User: The target is a Fis family transcriptional regulator from Halomonas kenyensis: MIAKKERGKMERRLSAALTHACEQAKLLLPGFCWLTHEVDYQRFPESLVVTWVFDTHPNLANALKGDGRRQVADLTAEALAAAGLDVGDASRHLDFDSEEACEREHGGNWQRRLRSNSTRH

The starting antibody Fv, numbered sequentially along each chain, is: VH: QVQLQQSGAELVRPGTSVKMSCKAAGYTFTRYSMGWIKQRPGHGLEWIGDINPRYGYTNYNEKFKVKATLTADTSSVTAYMQLSSLTSEDSAIYYCTRDLLLIPIYWGQGTLVTVSA VL: DIVMTQSPSSLAMSVGQKVTLSCKSSQSLQLSDDGIYALAWYQQKPGQSPKMLVYFADLQQSGVPDRFIGSGSGTDFTLTISSVQAEDLADYFCQQFMIIPLTFGAGTKLELK

Modelled complex:
């Protein structure tokens, strides 16, 4: 639970840090497109999820091979720490998706596919 | 609270090498990069490079690529920088930093290196 | 490399006055269309290591007094100290974290008049 007046400050910090992580990740991960976060501040930080979106399923699968999932978890942890948040195990706050899956399942409509409390970076 | 304790001042001769340390506390050492920054009067602050302690991979400023060698020892929770072939231009204060996404947020107290004949 | 240019090089002020420090980058530091910039400000007191005051141009680091206000966009950034205190007498550096190598401005020395 986070106080109402502090929610805006945390959201600004999360948005800035996650945007920076997104720009760094575009340089590192072939096929990576963007990320989004969703959070319910009444269940903070447990409800926080960062979804990493790739262009295709093959590129997503390729990015997660070997230590790739840990690399993404570490990048997520760094971004959250830059926002002033230590979640312990960042892997519990991750999800993955692709433009290809969105196109197939929702006609490319990310608003329909994502939850209403998501913020795209 | 994050703490970075650097090794003591060094007085060394030209042409030799020096290795300084940065012992970390108050966070999970393997999760965050350790950066290194040089400060000389009149030359400001210069980024030397960084190291990922978990995997050991490094990024160097091209200016320092031959001069500096960055290592980390996860068992002692300590990062190291070795400077080789020392000259008077290497006399400076050297800081280690815990970086978050290339942002030097936490700084050690600095290690003074004096290169004197 | 991104060149960071600070002005003035030094400034003498009385306690209670408003101080504005300038930092300019040779390239845009814009990370997104939402106005997020890869720019930090540091304070260094004599004999101490630098301490971060502001990051992402306008986000105050935890524990930093409210009087330290970052602003700016694109290539032009400012740090404002709304009412200078005696303990604010220090060197101030800006720094970009857009691309390696990380680069710093030459600093502004703030002195008591």
């Amino acid at each position: 639970m986070i106080a109402k007046k502090e929610r805006g400050k945390m959201e600004r910090r999360l948005s800035a840090a996650l945007t920076h992580a997104c720009e760094q990740a575009k340089l590192l991960l072939p096929g990576f497109c963007w990320l989004t976060h969703e959070v319910d501040y009444q269940r903070f930080p447990e409800s926080l999820v960062v979804t990493w979106v790739f262009d295709t399923h093959p590129n997503l699968a390729n990015a997660l091979k070997g230590d790739g999932r840990r690399q993404v978890a570490d990048l997520t942890a760094e971004a959250l720490a830059a926002a002033g948040l230590d979640v312990g195990d960042a892997s519990r706050h991750l999800d993955f998706d692709s433009e290809e899956a969105c196109e197939r399942e929702h006609g490319g409509n990310w608003q329909r596919r994502l939850r209403s409390n998501s913020t795209r970076h | 609270q994050v703490q970075l304790q650097q090794s003591g001042a060094e007085l060394v001769r030209p042409g030799t090498s020096v290795k300084m340390s940065c012992k970390a506390a108050g966070y999970t050492f393997t999760r965050y990069s350790m950066g290194w920054i040089k400060q000389r009067p009149g030359h400001g602050l210069e980024w030397i490079g960084d190291i990922n302690p978990r995997y050991g991979y490094t990024n160097y400023n091209e200016k320092f690529k031959v001069k500096a060698t960055l290592t980390a020892d996860t068992s002692s929770v300590t990062a190291y920088m070795q400077l080789s072939s020392l000259t008077s231009e290497d006399s400076a204060i050297y800081y280690c930093t815990r970086d978050l996404l290339l942002i030097p947020i936490y700084w050690g107290q600095g290690t003074l290196v004096t290169v004197s004949a | 490399d991104i060149v960071m240019t600070q002005s003035p090089s030094s400034l003498a002020m009385s306690v209670g006055q408003k101080v504005t420090l300038s930092c300019k980058s040779s390239q845009s530091l814009q990370l997104s269309d939402d106005g997020i910039y890869a720019l930090a400000w540091y304070q260094q007191k004599p004999g101490q290591s630098p301490k971060m005051l502001v990051y992402f141009a306008d986000l105050q680091q935890s524990g930093v007094p409210d009087r330290f206000i970052g602003s700016g966009s694109g290539t032009d950034f400012t740090l404002t100290i709304s009412s200078v205190q005696a303990e604010d007498l220090a060197d101030y550096f800006c720094q970009q974290f857009m691309i390696i190598p990380l680069t710093f401005g030459a600093g502004t020395k703030l002195e008591l008049k």

Model: All structures and outcomes here are computed, and none has experimental backing.

User: Heavy Arg31 in CDR-H1 hydrogen-bonds to the backbone of target Gly88, and heavy Tyr32 rests against target Glu78. Is heavy Arg31→Thr with Tyr32→Phe favourable for binding?

Model: Yes, it is predicted to be favourable, and this mutant becomes the current lead. Thr31 gives up the hydrogen bond and sits against target Asp74, while Phe32 touches target Glu78 and Ala81. A less polar ring may suit the alanine, though either change could account for the gain.

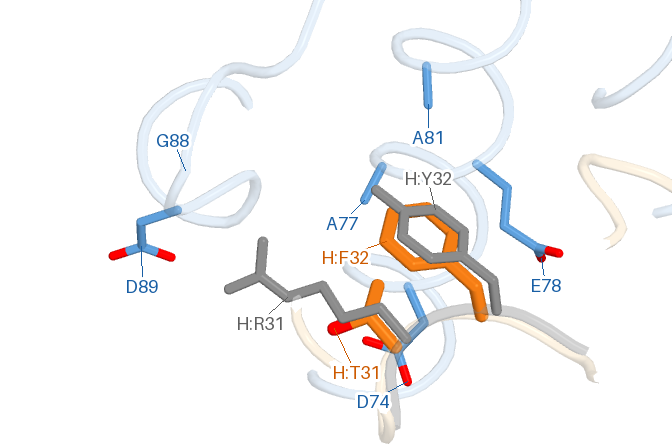
Heavy Arg31→Thr and Tyr32→Phe near target Asp74, Glu78, Ala81 and Gly88, with old side chains gray, new ones orange and target residues blue. In every panel, a dashed line is a polar contact in that particular model; some don't hold up in repeat predictions, and the text doesn't count them.

User: Heavy Thr31 meets target Asp74, and heavy Tyr55 in CDR-H2 lies against target Asp67 and Gln71. With heavy Thr31→Ser and Tyr55→Asn, is binding tighter or looser than the current lead's?

Model: Much looser, by prediction, so neither is kept. The mutant has no reliable bound position. Losing a methyl group and an aromatic ring probably removes useful packing surface, but their effects cannot be separated.

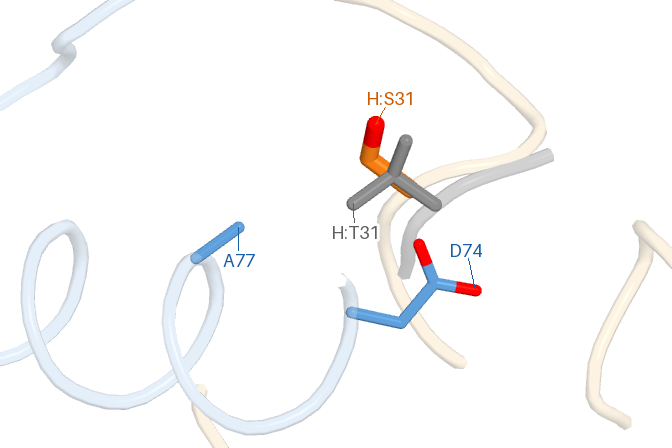
Heavy Thr31→Ser, overlaid on the earlier design's pose, beside target Asp74 and Ala77.

User: I'm thinking about light Leu59→Asn with Phe97→Leu. Leu59 in CDR-L2 leans on target Arg12 and Arg13, and Phe97 in CDR-L3 on target His20. Worth it?

Model: Probably not; binding is predicted to fall sharply, and the lead stands. How this mutant would dock is unclear. Leucine can cover the hydrocarbon stems of arginines and phenylalanine offers histidine a flat face, so either loss might matter.

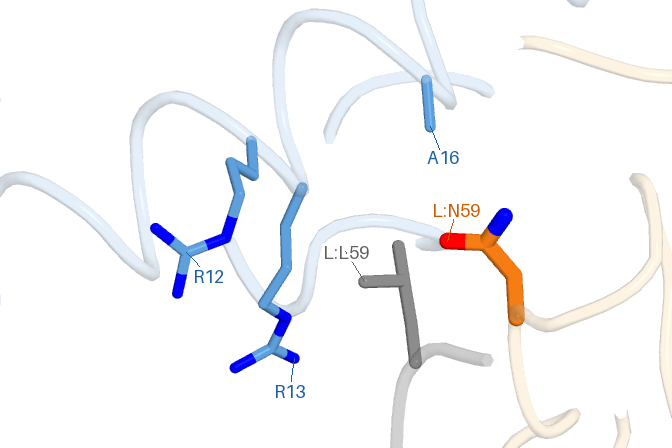
Light Leu59→Asn near target Arg12, Arg13 and Ala16.

User: Light Ser32 in CDR-L1 only grazes target Thr19. Does light Ser32→Gly reduce affinity?

Model: Yes, predicted affinity drops steeply, and serine stays. Glycine grazes the same threonine, so the contacts don't explain the drop. Its extra backbone freedom may loosen the loop.

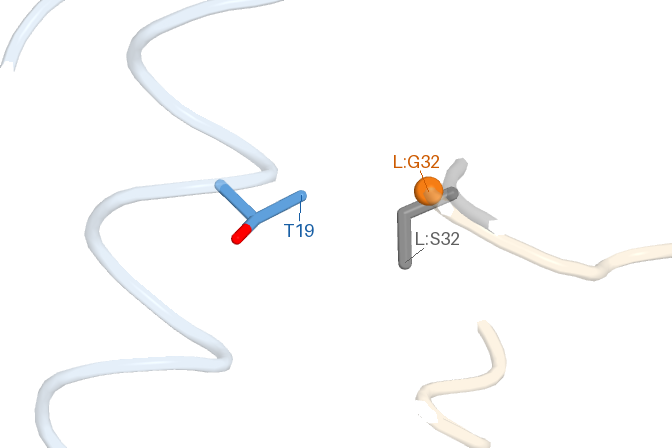
Light Ser32→Gly beside target Thr19.

User: Heavy Ser33 in CDR-H1 brushes target Glu78, while light Gly35 in CDR-L1 has no lasting target contact. Does heavy Ser33→Ala with light Gly35→Asn strengthen, weaken or preserve binding?

Model: It weakens binding greatly, by this estimate, and both are dropped. No convincing complex emerges. The sparse original contacts say little about why, though a hydroxyl near the glutamate or a glycine-dependent loop shape could be involved.

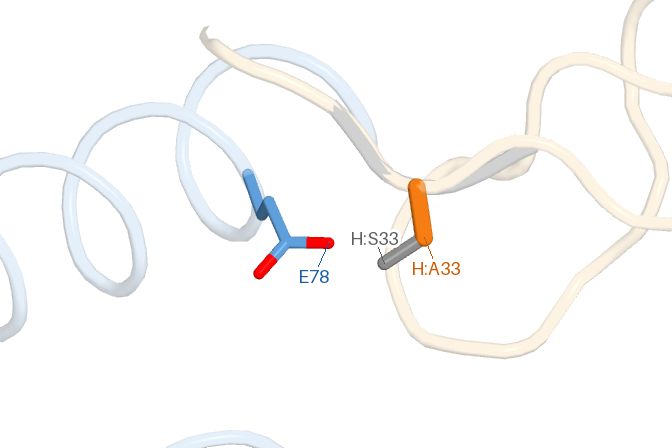
Heavy Ser33→Ala, overlaid on the earlier design's pose, near target Glu78.

User: Heavy Leu101 in CDR-H3 nestles among target His20, Ala21, Glu78 and Ala79, with a backbone hydrogen bond to that histidine. Is the effect of heavy Leu101→Trp on affinity positive, negative or null?

Model: Strongly negative in the prediction, so leucine remains. The mutant cannot be placed with confidence. This position fits between two target helices, where tryptophan's double ring is probably too bulky.

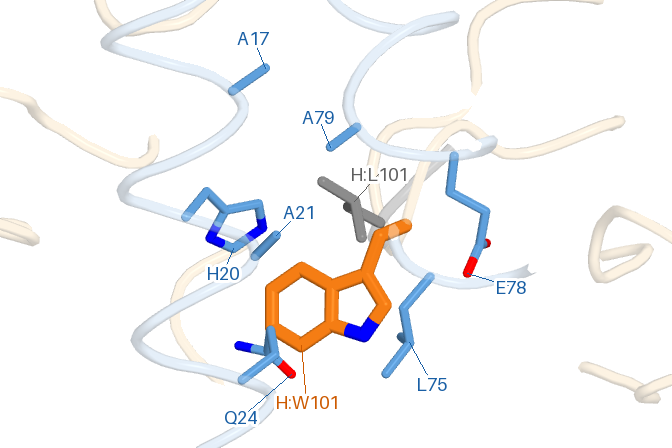
Heavy Leu101→Trp, overlaid on the earlier design's pose, among target His20, Ala21, Glu78 and Ala79.

User: Next door, heavy Leu102 makes only glancing contact with target Gln24. Is heavy Leu102→Glu a favourable change?

Model: No, it is predicted to be highly unfavourable and is left out. The binding arrangement becomes uncertain. The lost contact seems too small to explain that; perhaps a charged group is costly so near the nonpolar centre of the interface.

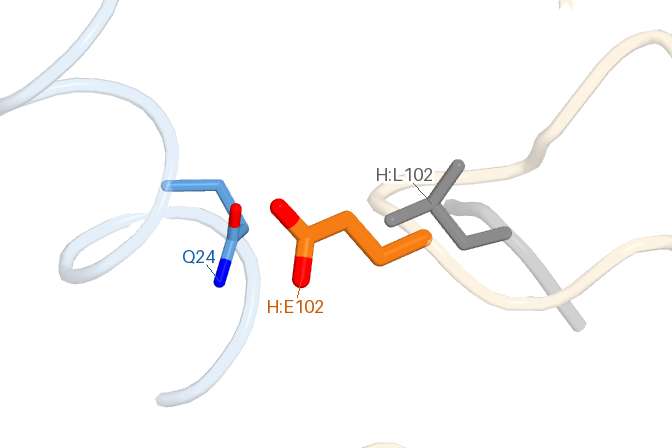
Heavy Leu102→Glu beside target Gln24.

User: Light Leu31 in CDR-L1 touches target His20, and light Asp58 in CDR-L2 forms a salt bridge with target Arg12. Does light Leu31→Ser with Asp58→Trp bind more tightly or more loosely than the current lead?

Model: Far more loosely, as modelled, so the lead is unchanged. No dependable docking is found. Serine offers the histidine less surface and tryptophan cannot balance the arginine's charge, and either could be responsible.

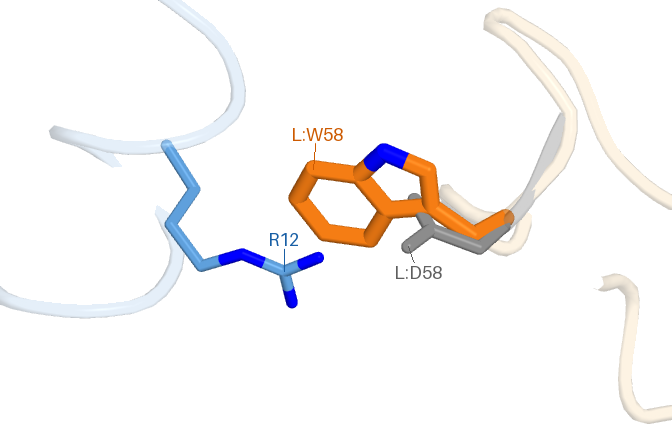
Light Asp58→Trp, overlaid on the earlier design's pose, near target Arg12.

User: Heavy Asn52 in CDR-H2 makes no consistent contact with the target. Is heavy Asn52→Lys worth trying?

Model: Probably, yes. A large gain in binding is predicted, and this mutant becomes the current lead. Lys52 forms a salt bridge with target Glu78, and heavy Tyr55 gains hydrogen bonds to target Asp74 and the backbone of target Gln71. Lysine's length and positive charge likely let it reach an acid that asparagine could not, perhaps settling the rest of the loop too.

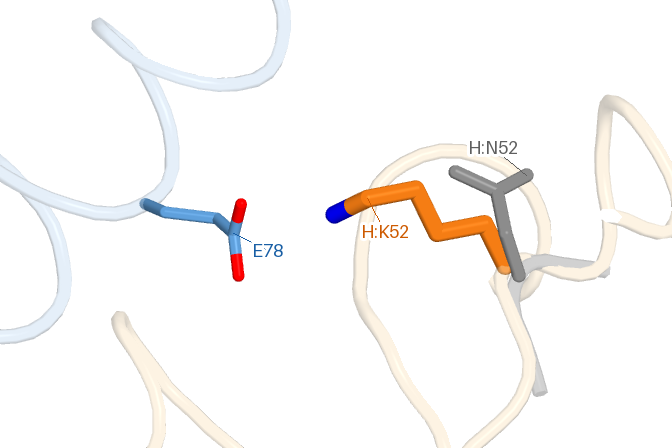
Heavy Asn52→Lys beside target Glu78.

User: Neither heavy Thr28 in CDR-H1 nor heavy Pro104 in CDR-H3 steadily touches the target. Does heavy Thr28→Ile with Pro104→Leu reduce affinity?

Model: No, predicted affinity stays about the same, so the lead is retained. Ile28 skims target Gly88, and Leu104 still has no regular partner. Heavy Ile103 takes over packing against target His20 from heavy Leu101, which also loses a backbone hydrogen bond to target Glu78, while light Met98 gains one to target Gln24. These exchanges may roughly cancel.

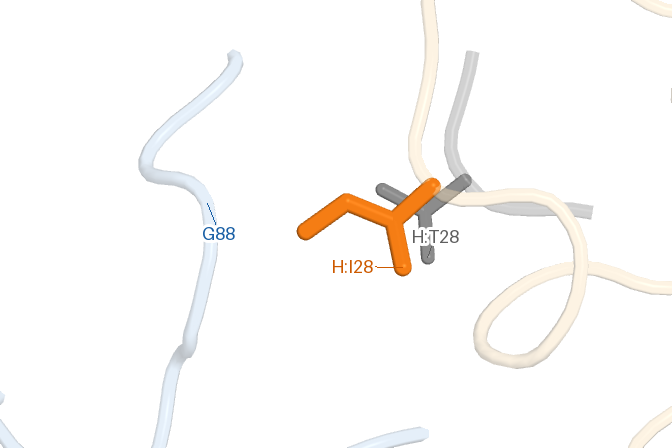
Heavy Thr28→Ile near target Gly88.

User: In the current lead, heavy Ile103 in CDR-H3 has no stable target contact, and light Ser32 just reaches target Thr19. What is your best estimate for heavy Ile103→Tyr with light Ser32→Asp?

Model: Binding weakens substantially, by this estimate, and neither is adopted. Tyr103 grazes target Ala82, Asp32 presses on target Thr19, and light Phe97 gains a backbone hydrogen bond to target His20. However, heavy Phe32 loses contact with target Ala77, light Tyr55 stops packing on target Ala82, and heavy Leu101 loses its bond to target Glu78. The new contacts may come at the expense of a better overall fit.

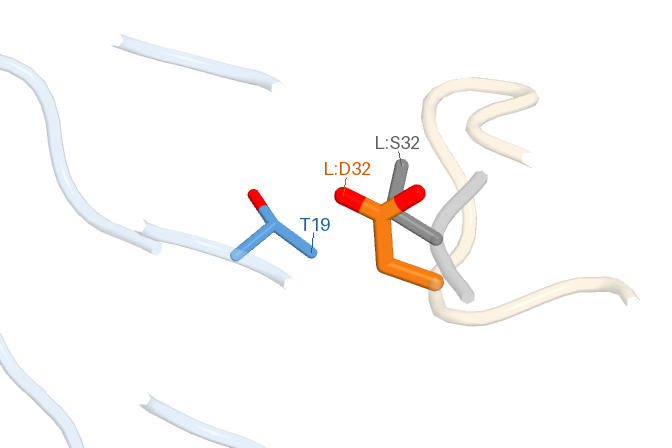
Light Ser32→Asp beside target Thr19.

User: Heavy Arg54 in CDR-H2 forms a salt bridge with target Asp74, but also lies against the like-charged target Arg70. Is the effect of heavy Arg54→Asn positive, negative or null?

Model: Negative, according to the prediction, so arginine stays. Asn54 scarcely reaches either residue. Heavy Tyr55 also loses its hydrogen bond to target Gln71, and packing lapses between heavy Phe32 and target Ala77 and between light Tyr55 and target Ala82. The salt bridge and long side chain apparently outweigh any repulsion.

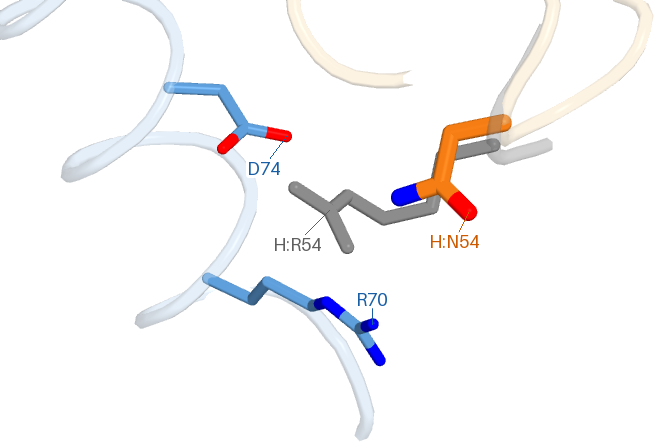
Heavy Arg54→Asn near target Arg70 and Asp74.

User: Heavy Thr30 in CDR-H1 lightly touches target Asp74, as heavy Asp99 in CDR-H3 does target Glu78. Is heavy Thr30→Pro with Asp99→Ser favourable?

Model: It is predicted to be about neutral and is not carried forward. Pro30 has no persistent contact, Ser99 still brushes the glutamate, and heavy Ile105 now meets target Ala82. Removing an acid near an acid might seem helpful, but both original contacts are probably too faint to matter much.

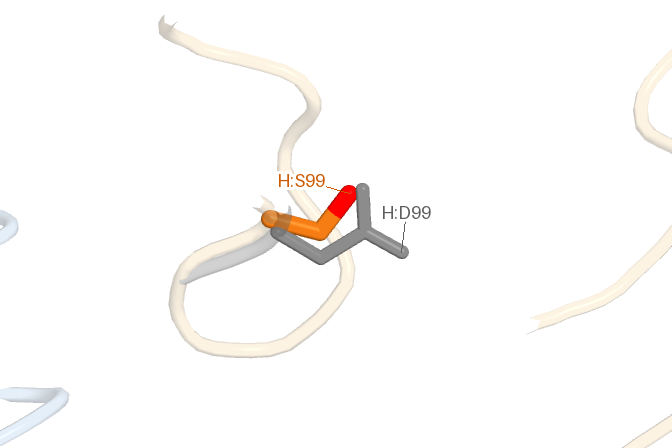
Heavy Asp99→Ser, with no target residue close enough to be drawn.

User: Light Ile36 in CDR-L1 covers target Ala16 and Thr19, while heavy Ile103 lacks a steady partner. With heavy Ile103→Asn and light Ile36→Asn, is binding tighter or looser than the current lead's?

Model: Much looser in the model, so both isoleucines remain. Asn36 keeps only the Ala16 contact, Asn103 gains none, and light Tyr55 no longer packs against target Ala82. A polar amide may suit the alanine and threonine patch poorly, or heavy Ile103 may support its loop; the pair doesn't distinguish these.

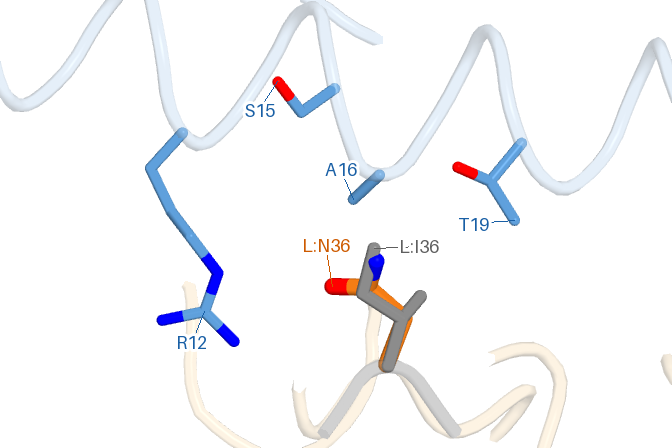
Light Ile36→Asn near target Arg12, Ser15, Ala16 and Thr19.

User: Heavy Leu101 sits among target His20, Ala21, Glu78 and Ala79, its backbone now bonding to both the histidine and the glutamate. Is heavy Leu101→Thr worth it?

Model: Not for binding; little change is expected, and the lead keeps leucine. Thr101 retains the His20 and Ala21 contacts and adds target Gln24, but lets go of Glu78 and Ala79. Heavy Ser33 gains hydrogen bonds to target Glu78 and heavy Leu102 settles against target Gln24, while light Leu59 loses target Arg12. Neighbours seem able to compensate for a smaller residue here, whereas tryptophan likely cannot fit.

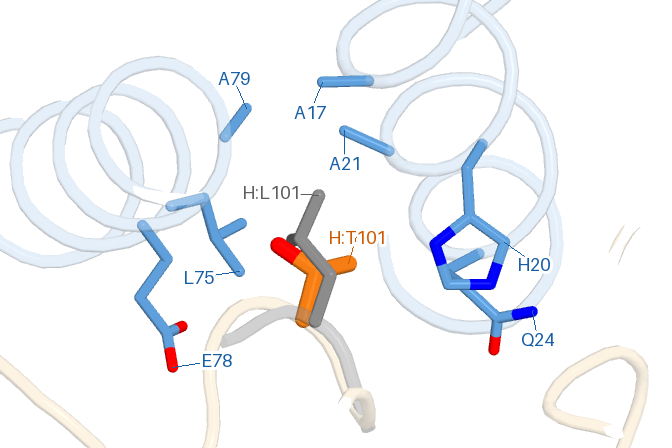
Heavy Leu101→Thr among target His20, Ala21, Gln24, Glu78 and Ala79.

User: Which design is best overall, and what does this target want from a binder?

Model: The best carries heavy Arg31→Thr, Tyr32→Phe and Asn52→Lys, with a confidently modelled interface and far better predicted binding than the start. Its sequence is: VH: QVQLQQSGAELVRPGTSVKMSCKAAGYTFTTFSMGWIKQRPGHGLEWIGDIKPRYGYTNYNEKFKVKATLTADTSSVTAYMQLSSLTSEDSAIYYCTRDLLLIPIYWGQGTLVTVSA VL: DIVMTQSPSSLAMSVGQKVTLSCKSSQSLQLSDDGIYALAWYQQKPGQSPKMLVYFADLQQSGVPDRFIGSGSGTDFTLTISSVQAEDLADYFCQQFMIIPLTFGAGTKLELK

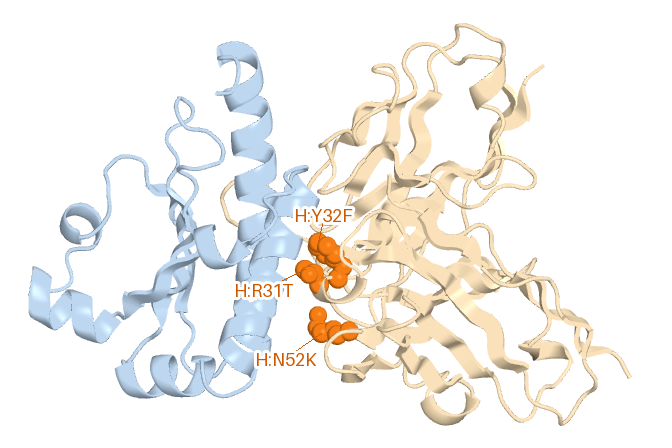
The whole final complex, with the target pale blue, the binder pale orange and side chains that differ from the start as orange spheres.

The predictions favour long, positively charged side chains facing the target's acids: heavy Lys52 at Glu78 and heavy Arg54 at Asp74, each backed by a single-change mutant. Around them, heavy Thr31 and Phe32 supply packing, and heavy Tyr55 adds a ring and hydrogen bonds. In the centre, heavy position 101 suits a modest side chain, leucine or threonine, against target His20 and Ala21, while heavy Leu100 and light Tyr55 cover target Ala82.

On the light chain, the predictions favour keeping Asp58 opposite target Arg12, with nonpolar Leu31, Ile36, Phe56, Leu59 and Phe97 along the target helix from Arg12 to His20. The evidence here comes from paired changes or, for Phe56, contacts alone.

They argue against tryptophan at heavy 101, glutamate at heavy 102, asparagine at heavy 54 and glycine at light 32, and suggest caution in swapping packing residues for small polar ones. Even a residue that hardly touches the target can be costly to replace.